Biochemist: The target is a YbjN domain-containing protein from an Anaerolineae bacterium.

Target sequence: MSNIQSMLTYFLERYDVQYEAKDFGILIPFAGEEAYDDYIIIIQLEEPWLRFYIPAIAPRPDATRCLQLMQVQDRLRGARLIVDNSGIGLVYELYVKAGLAYEQFEAALDTLTGTVSLLLPYLFSPAAQVIGAEYVG

Starting minibinder: MPRPKRNFGGSERARRAIARVIRSFVDQLKDRPNDKLLKEIAELLAEFEADYENDETEELQEEIDEIARR

The predicted pose of the binder on its target:
């Protein structure tokens, strides 16, 4: 077990985070808000990068939707949208060559969960854009 | 930072979340086969099916079986 992997396990256990460790990553479940589904953050270590990843938070978009997602990208902080065969995902990455502080770990989780809360209404309601709309009289 | 604990697969919303994870890796494995990862995903699906079976889990199992055949 690497030093970064040991620090991850320590943070998860110390702060009583429910998780499952698999060979391909650490899985952390989060409750969806309102009518939206739950999601899972997967933490993957590929040194010197620590990747926090939410696969398929929304269905795979067509080309027009992809352009809209690129415009949304500019409003995000730290997290980024990705599109693959399974849909739209979110990624947050840390460079951990010098180690991993708890504050970095916490910020990654907080940023991803906050980004989900911001984006889900937009991703499932193309007529009403929560993040990009101005309701100016 | 602590979040309320939530059981895997305890609700329909949680089950759909796990299914999306499995789907995501199955789709990745179609493009970039990896026997070790395929085994891990098959085991995850089997663990999930013990608590919940539906048409999606049947489709995922069929796709996993197809990837395993060369």
């Amino acid at each position: 077990m690497s030093n970064i992997q040991s620090m991850l396990t320590y943070f998860l256990e110390r702060y009583d985070v429910q998780y499952e460790a698999k060979d391909f990553g650490i899985l952390i479940p989060f409750a969806g808000e309102e009518a939206y589904d739950d999601y899972i953050i997967i933490i993957q270590l590929e040194e010197p990068w620590l990747r926090f990843y939410i696969p398929a938070i929304a269905p795979r978009p067509d080309a027009t939707r992809c352009l809209q997602l690129m415009q949304v990208q500019d409003r995000l902080r730290g997290a980024r949208l990705i599109v693959d065969n399974s849909g739209i995902g979110l990624v947050y990455e840390l460079y951990v060559k010098a180690g991993l502080a708890y504050e970095q770990f916490e910020a990654a989780l907080d940023t991803l969960t906050g980004t989900v809360s911001l984006l889900l209404p937009y991703l499932f309601s193309p007529a009403a854009q929560v993040i990009g709309a101005e309701y100016v009289g | 930072m602590p979040r309320p604990k939530r059981n895997f697969g305890g609700s329909e919303r949680a089950r759909r979340a796990i299914a999306r994870v499995i789907r995501s890796f199955v789709d990745q494995l179609k493009d970039r086969p990896n026997d070790k990862l395929l085994k891990e995903i098959a085991e995850l699906l089997a663990e999930f099916e013990a608590d919940y079976e539906n048409d999606e889990t049947e489709e995922l199992q069929e796709e996993i079986d197809e990837i395993a055949r060369r």

Structural biologist: Every structure and outcome here comes from comparing computed models, not from measurement.

Biochemist: The first step changes binder Arg6 to Lys, Arg16 to Ala, Ala17 to Met and Asp27 to Asn. On the target, the old residues respectively graze Gln18, salt-bridge Asp37, nestle against Asp38, Tyr39 and Ile40, and touch Ser86. Is predicted binding diminished?

Structural biologist: Yes, greatly, with no reliable pose. Crowding at 17 or the lost salt bridge could be responsible. The starting design remains our template, the best so far.

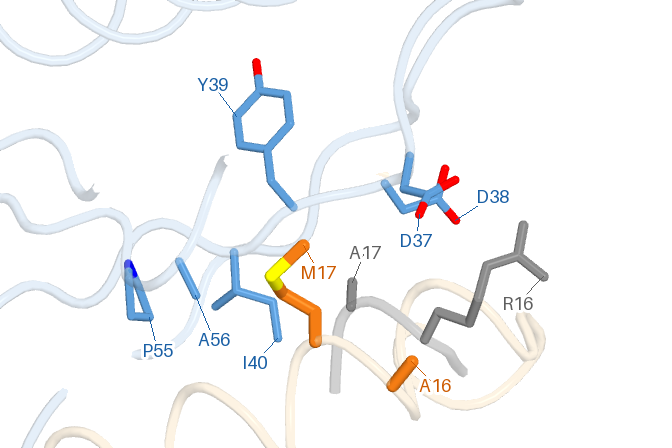
Ala17 to Met and Arg16 to Ala near target Asp37 and Ile40, with old side chains gray, new ones orange and target residues blue. Throughout, dashed lines are the polar contacts of just the one model drawn; the text goes by what most predictions agree on, which may be fewer bonds.

Biochemist: Next come Lys5 to Asn, Asn7 to Ser, Glu40 to Leu and Ile41 to Phe. Lys5 grazes target Gln18, Asn7 has no steady partner, Glu40 meets target Asp23 and Phe24, and Ile41 shares Phe24. Does this variant outperform the template in predicted binding?

Structural biologist: No, it badly underperforms, and its placement is uncertain. Disturbed packing around target Phe24 is one possibility.

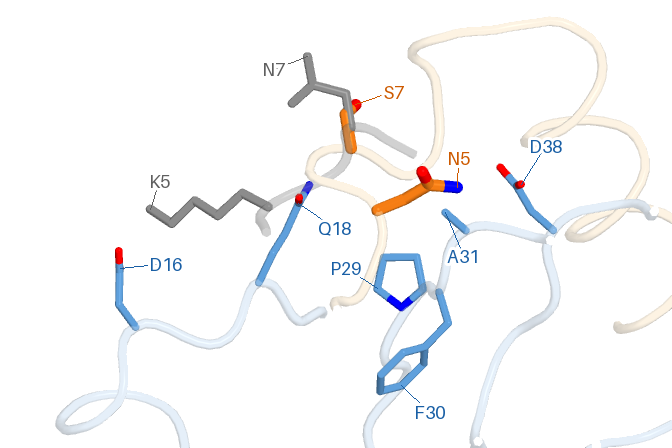
Lys5 to Asn and Asn7 to Ser, overlaid on the earlier pose near target Gln18 and Pro29.

Biochemist: Binder Met1 rests on target Leu109, and Arg3 skims target Phe30. Do Met1 to Asn, Arg3 to Tyr and Ala17 to Phe weaken or strengthen modelled binding?

Structural biologist: They weaken it sharply, leaving no dependable pose. Bulk at 17 is again a suspect.

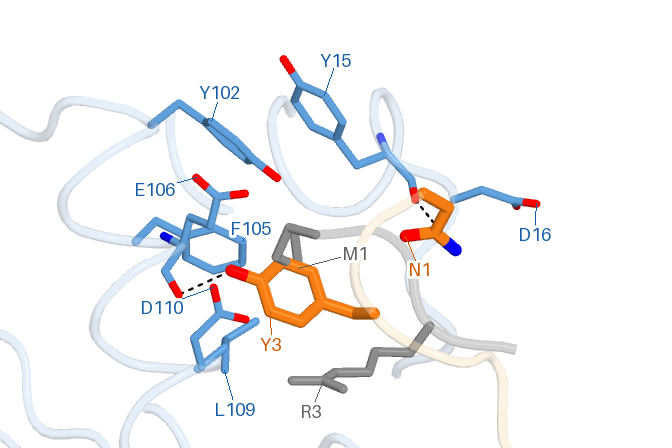
Arg3 to Tyr and Met1 to Asn near target Glu106 and Leu109.

Biochemist: Binder Leu44 only brushes target Lys22 and Phe24. Which direction does predicted affinity move with Leu44 to Phe?

Structural biologist: Upward, so Phe44 enters the template. The ring lies against target Lys22, Phe24 and Leu27, probably filling space that leucine leaves open.

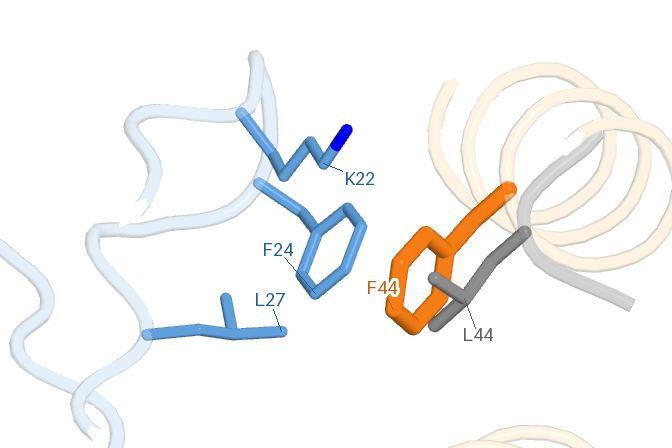
Leu44 to Phe beside target Lys22, Phe24 and Leu27.

Biochemist: Now Arg3 to Asp, Arg13 to Tyr and Glu40 to Trp. Arg3 has no steady partner, Arg13 salt-bridges target Asp37 and Asp38, and Glu40 adjoins target Phe24. Is computed binding diminished?

Structural biologist: Yes, severely, and no clear pose emerges. Losing a positive charge beside the target's acidic loop may contribute.

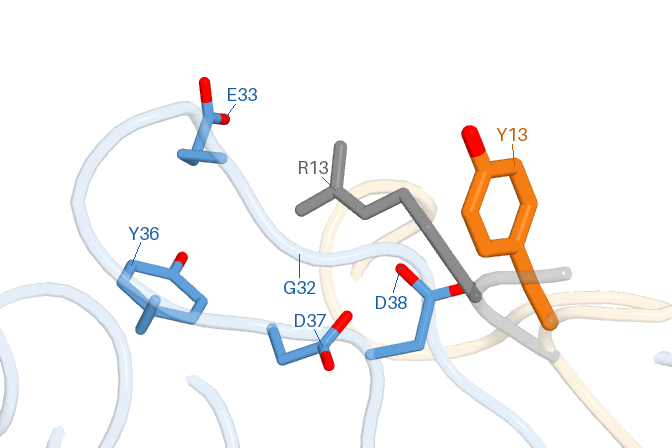
Arg13 to Tyr, overlaid on the earlier pose near target Asp37 and Asp38.

Biochemist: Binder Arg6 grazes target Gln18, while Arg20, like Arg13, pairs with target Asp37. Does combining Arg6 to Met, Arg13 to Asp and Arg20 to Asn outperform the template in predicted binding?

Structural biologist: No, it underperforms. Met6 still grazes, Asn20 touches target Ala56 without a salt bridge, and Asp13 faces target Asp37 and Asp38, suggesting repulsion.

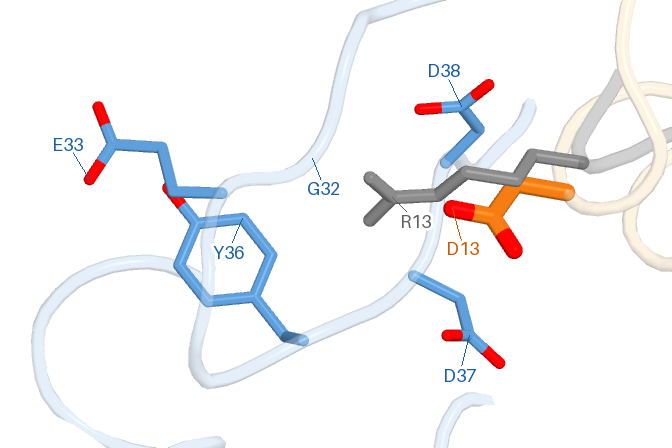
Arg13 to Asp beside target Asp37 and Asp38.

Biochemist: Does Arg3 to Lys, at a binder position without lasting contacts, weaken or strengthen predicted binding?

Structural biologist: Neither; it's about steady. Lysine finds no partner either, and the template keeps Arg3.

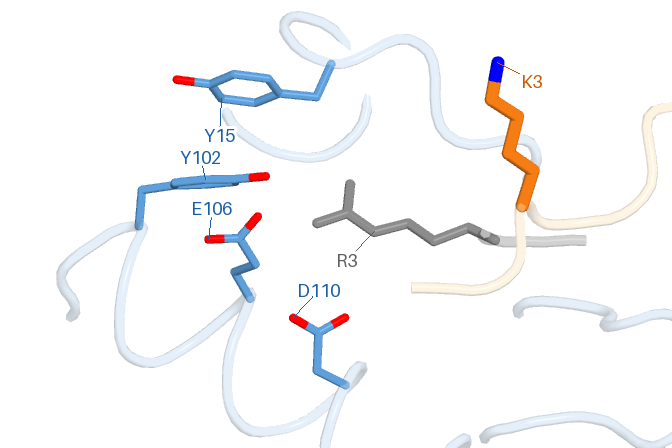
Arg3 to Lys with target Glu106 and Asp110.

Biochemist: Take Asn7 to Pro, Ala17 to Lys and Lys30 to Arg. Asn7 skims target Gln18, Ala17 sits against target Asp38 through Ile40, and Lys30 has no steady partner. Which way does expected affinity move?

Structural biologist: Steeply downward, without a trustworthy pose. Lysine may be too long for position 17, despite the nearby acids.

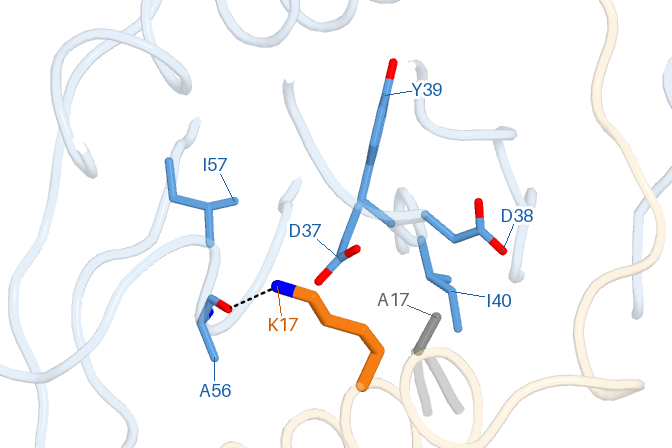
Ala17 to Lys near target Asp38, Tyr39 and Ile40.

Biochemist: Binder Arg13, Arg16 and Arg20 all pair with target Asp37, and Glu40 lies near target Asp23. Is predicted binding diminished by Arg13 to Asn, Arg16 to Lys, Arg20 to Ile and Glu40 to Lys?

Structural biologist: Yes, greatly, and the pose is unresolved. Losing the arginines plausibly outweighs any relief of repulsion near target Asp23.

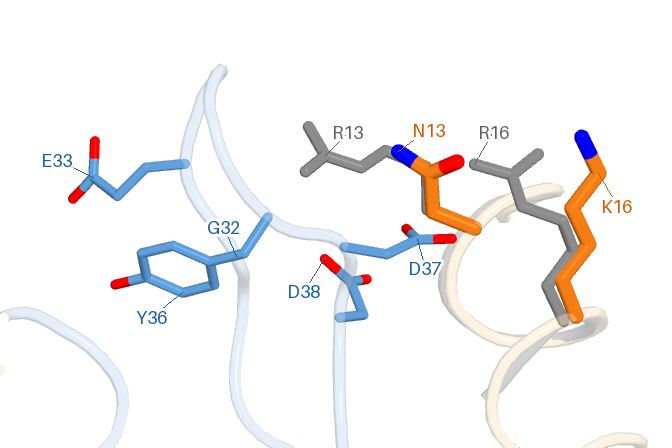
Arg13 to Asn and Arg16 to Lys, overlaid on the earlier pose near target Asp37.

Biochemist: Then Arg20 to Lys, Asp27 to Ser and Phe44 to Met. Arg20 also hydrogen-bonds to target Asp38's backbone, Asp27 to target Ser86, and Phe44 reaches target Leu27. Does this outperform the template in modelled binding?

Structural biologist: No, it underperforms. Lys20 keeps the salt bridge, but both hydrogen bonds disappear and Met44 misses target Leu27. Any of these losses could matter.

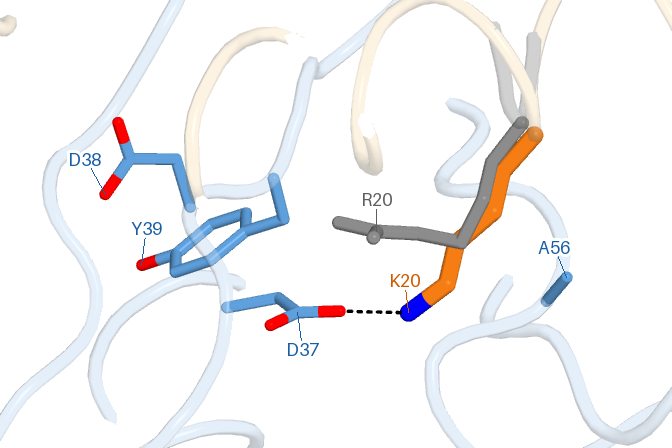
Arg20 to Lys near target Asp37, Asp38 and Ala56.

Biochemist: Binder Phe8 covers target Glu20, Leu27 and Pro29, and Ser24 hydrogen-bonds to target Tyr53. Do Phe8 to Asn and Ser24 to Phe, with Glu40 to Lys and Phe44 to Ser beside target Phe24, weaken or strengthen predicted binding?

Structural biologist: They weaken it drastically, leaving no convincing placement. Stripping two rings from the hydrophobic surface, or crowding position 24, could explain it.

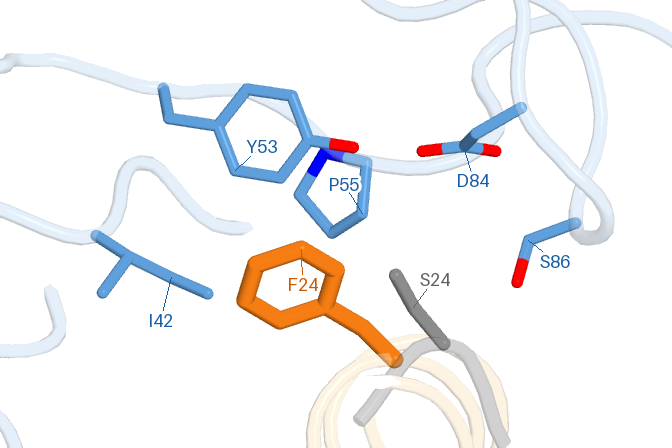
Ser24 to Phe near target Tyr53 and Pro55.

Biochemist: Where does computed affinity move with Phe8 to Ala, Arg13 to His and Phe44 to Val, replacing both rings on target Leu27 and an arginine at the acidic loop?

Structural biologist: Far downward. Ala8 loses steady contact, Val44 misses target Leu27, and His13 hydrogen-bonds to target Asp37 without salt bridges. The losses probably add up.

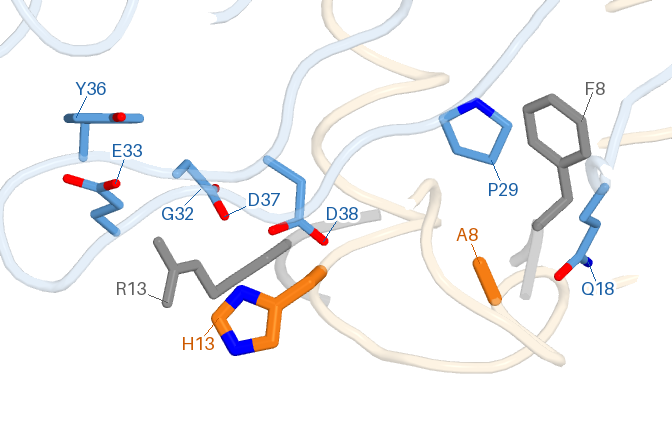
Arg13 to His and Phe8 to Ala near target Asp37 and Pro29.

Biochemist: Is predicted binding diminished by Ala17 to Tyr alone, where the methyl meets target Asp38, Tyr39 and Ile40?

Structural biologist: Yes, greatly, with no credible pose. This isolates position 17 and suggests that there is little room there.

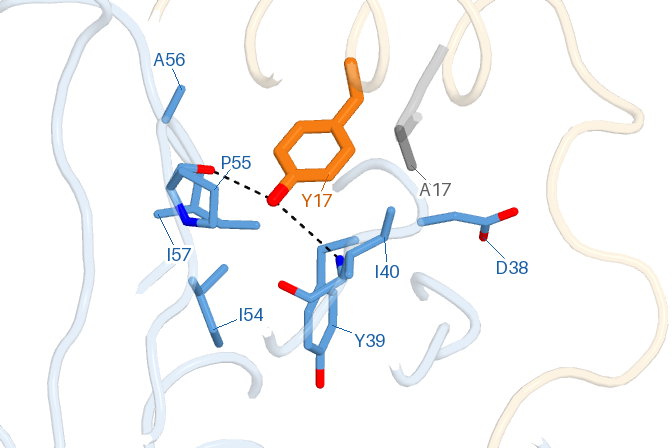
Ala17 to Tyr near target Asp38, Tyr39 and Ile40.

Biochemist: Consider Arg6 to Pro, Asn7 to Ser and Phe8 to Leu. The first two originals brush target Gln18; Phe8 covers target Glu20, Leu27 and Pro29. Does this outperform the template in predicted binding?

Structural biologist: Yes, and all three substitutions carry forward. Leu8 keeps those contacts and adds target Ile40, while Pro6 and Ser7 touch only lightly. Binder Met1 gains target Thr113, and Pro2 gains target Phe30. The loop may settle better, though no single substitution can take credit.

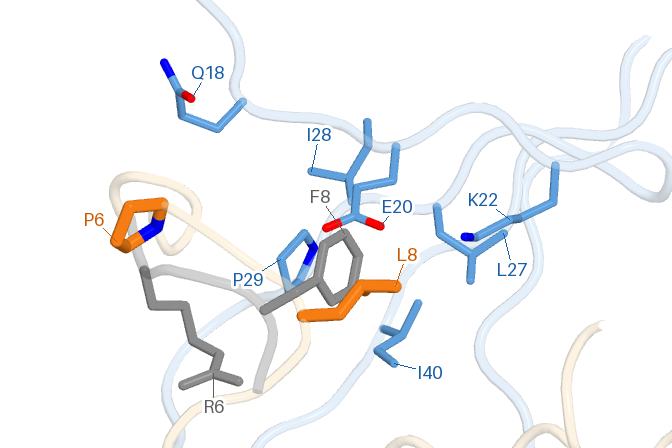
Phe8 to Leu and Arg6 to Pro near target Gln18, Leu27 and Ile40.

Biochemist: Binder Lys5 now lies along target Pro29 through Ala31 and salt-bridges target Asp38; Thr57 has no steady partner. Do Lys5 to Leu, Thr57 to Val and the reversal Leu8 to Phe weaken or strengthen modelled binding?

Structural biologist: They weaken it. Leu5 loses the salt bridge, but positions 5 and 8 keep their packing partners, so the contacts leave the cause unclear.

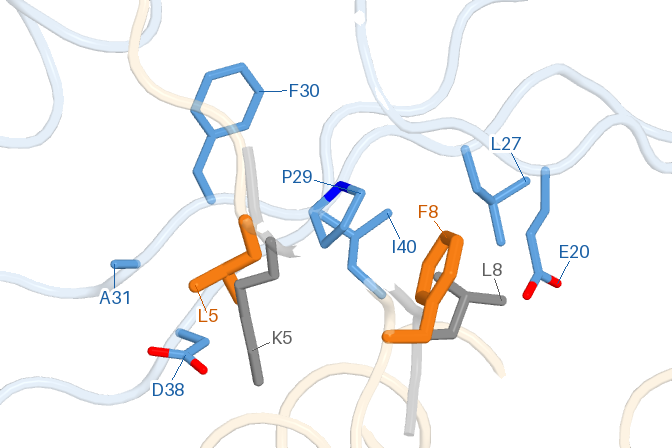
Lys5 to Leu and Leu8 to Phe near target Pro29, Asp38 and Ile40.

Biochemist: Lys5 to Leu returns with Ala14 to Gly, Ser24 to Ala and Asn54 to Thr. Ala14 grazes target Asp38, Ser24 contacts target Tyr53 and Pro55, and Asn54 has no steady partner. Which direction does predicted affinity move?

Structural biologist: Upward, and all four join the template. Leu5 keeps lysine's packing and backbone hydrogen bond to target Pro29. Gly14's backbone bonds to target Asp38, perhaps through a closer approach, and Ala24 retains only target Pro55. Leu5 is thus unlikely to explain the previous decline by itself.

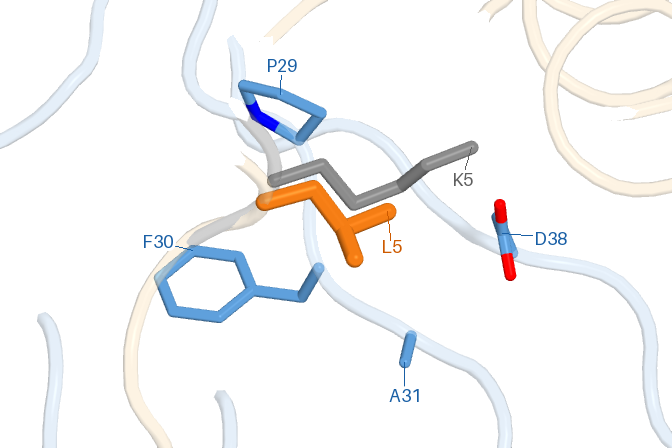
Lys5 to Leu beside target Pro29, Phe30, Ala31 and Asp38.

Biochemist: Binder Leu5 lies against target Pro29, Phe30, Ala31 and Asp38. Is expected binding diminished by Leu5 to Ala?

Structural biologist: Yes, diminished. Ala5 merely skims target Gln18 and Pro29, the backbone bond goes, and binder Pro2 loses its packing. A longer side chain seems to anchor this loop.

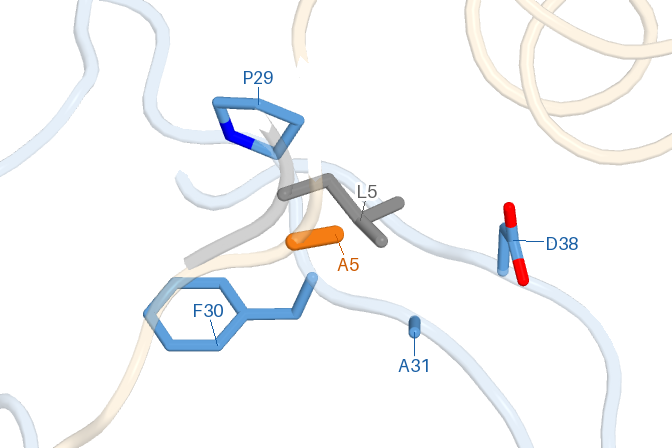
Leu5 to Ala beside target Pro29 and Phe30.

Biochemist: Now Pro2 to Phe, Arg16 to Tyr, Ala17 to Ile and Ile41 to Leu. On the target, the originals respectively touch Phe30 and Thr113, Asp37, Asp38 and Ile40, and Phe24. Does this outperform the template in predicted binding?

Structural biologist: No, it falls far short, with no settled pose. Crowding at 17 fits again, though the other substitutions may contribute.

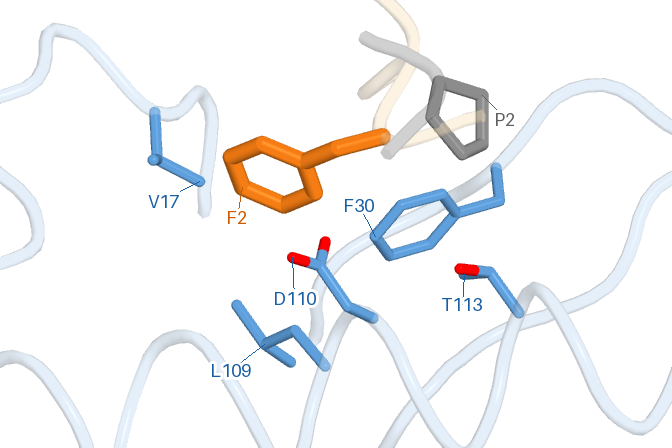
Pro2 to Phe near target Phe30 and Thr113.

Biochemist: Which design is best overall?

Structural biologist: The one carrying Leu5, Pro6, Ser7, Leu8, Gly14, Ala24, Phe44 and Thr54. Its interface is confidently modelled, and its predicted binding is far better than the starting design's.

Final sequence: MPRPLPSLGGSERGRRAIARVIRAFVDQLKDRPNDKLLKEIAEFLAEFEADYETDETEELQEEIDEIARR

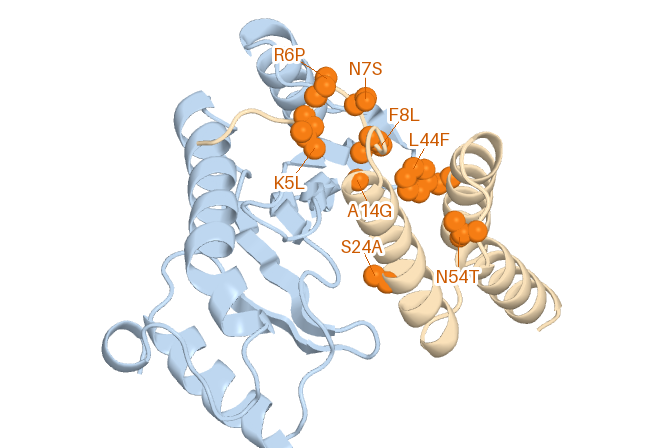
The final complex, with the target pale blue, the binder pale orange and side chains that differ from the start as orange spheres.

Biochemist: What does this target want from a binder?

Structural biologist: The predictions favor hydrophobic packing alongside positive charge. On the binder, that means phenylalanine at 44 over target Lys22, Phe24 and Leu27, a sizeable hydrophobe such as leucine at 8, and enough side chain at 5 to hold the loop against target Pro29. Binder Val21, Phe25 and Ile41 add further packing, though none is tested alone.

Arginines at 13, 16 and 20 appear to suit the target's acidic loop around Asp37, and small residues fit at 14 and 24, although that evidence comes from combined substitutions. The predictions disfavor removing those arginines, putting small residues at 5, 8 or 44 and, most consistently, enlarging Ala17.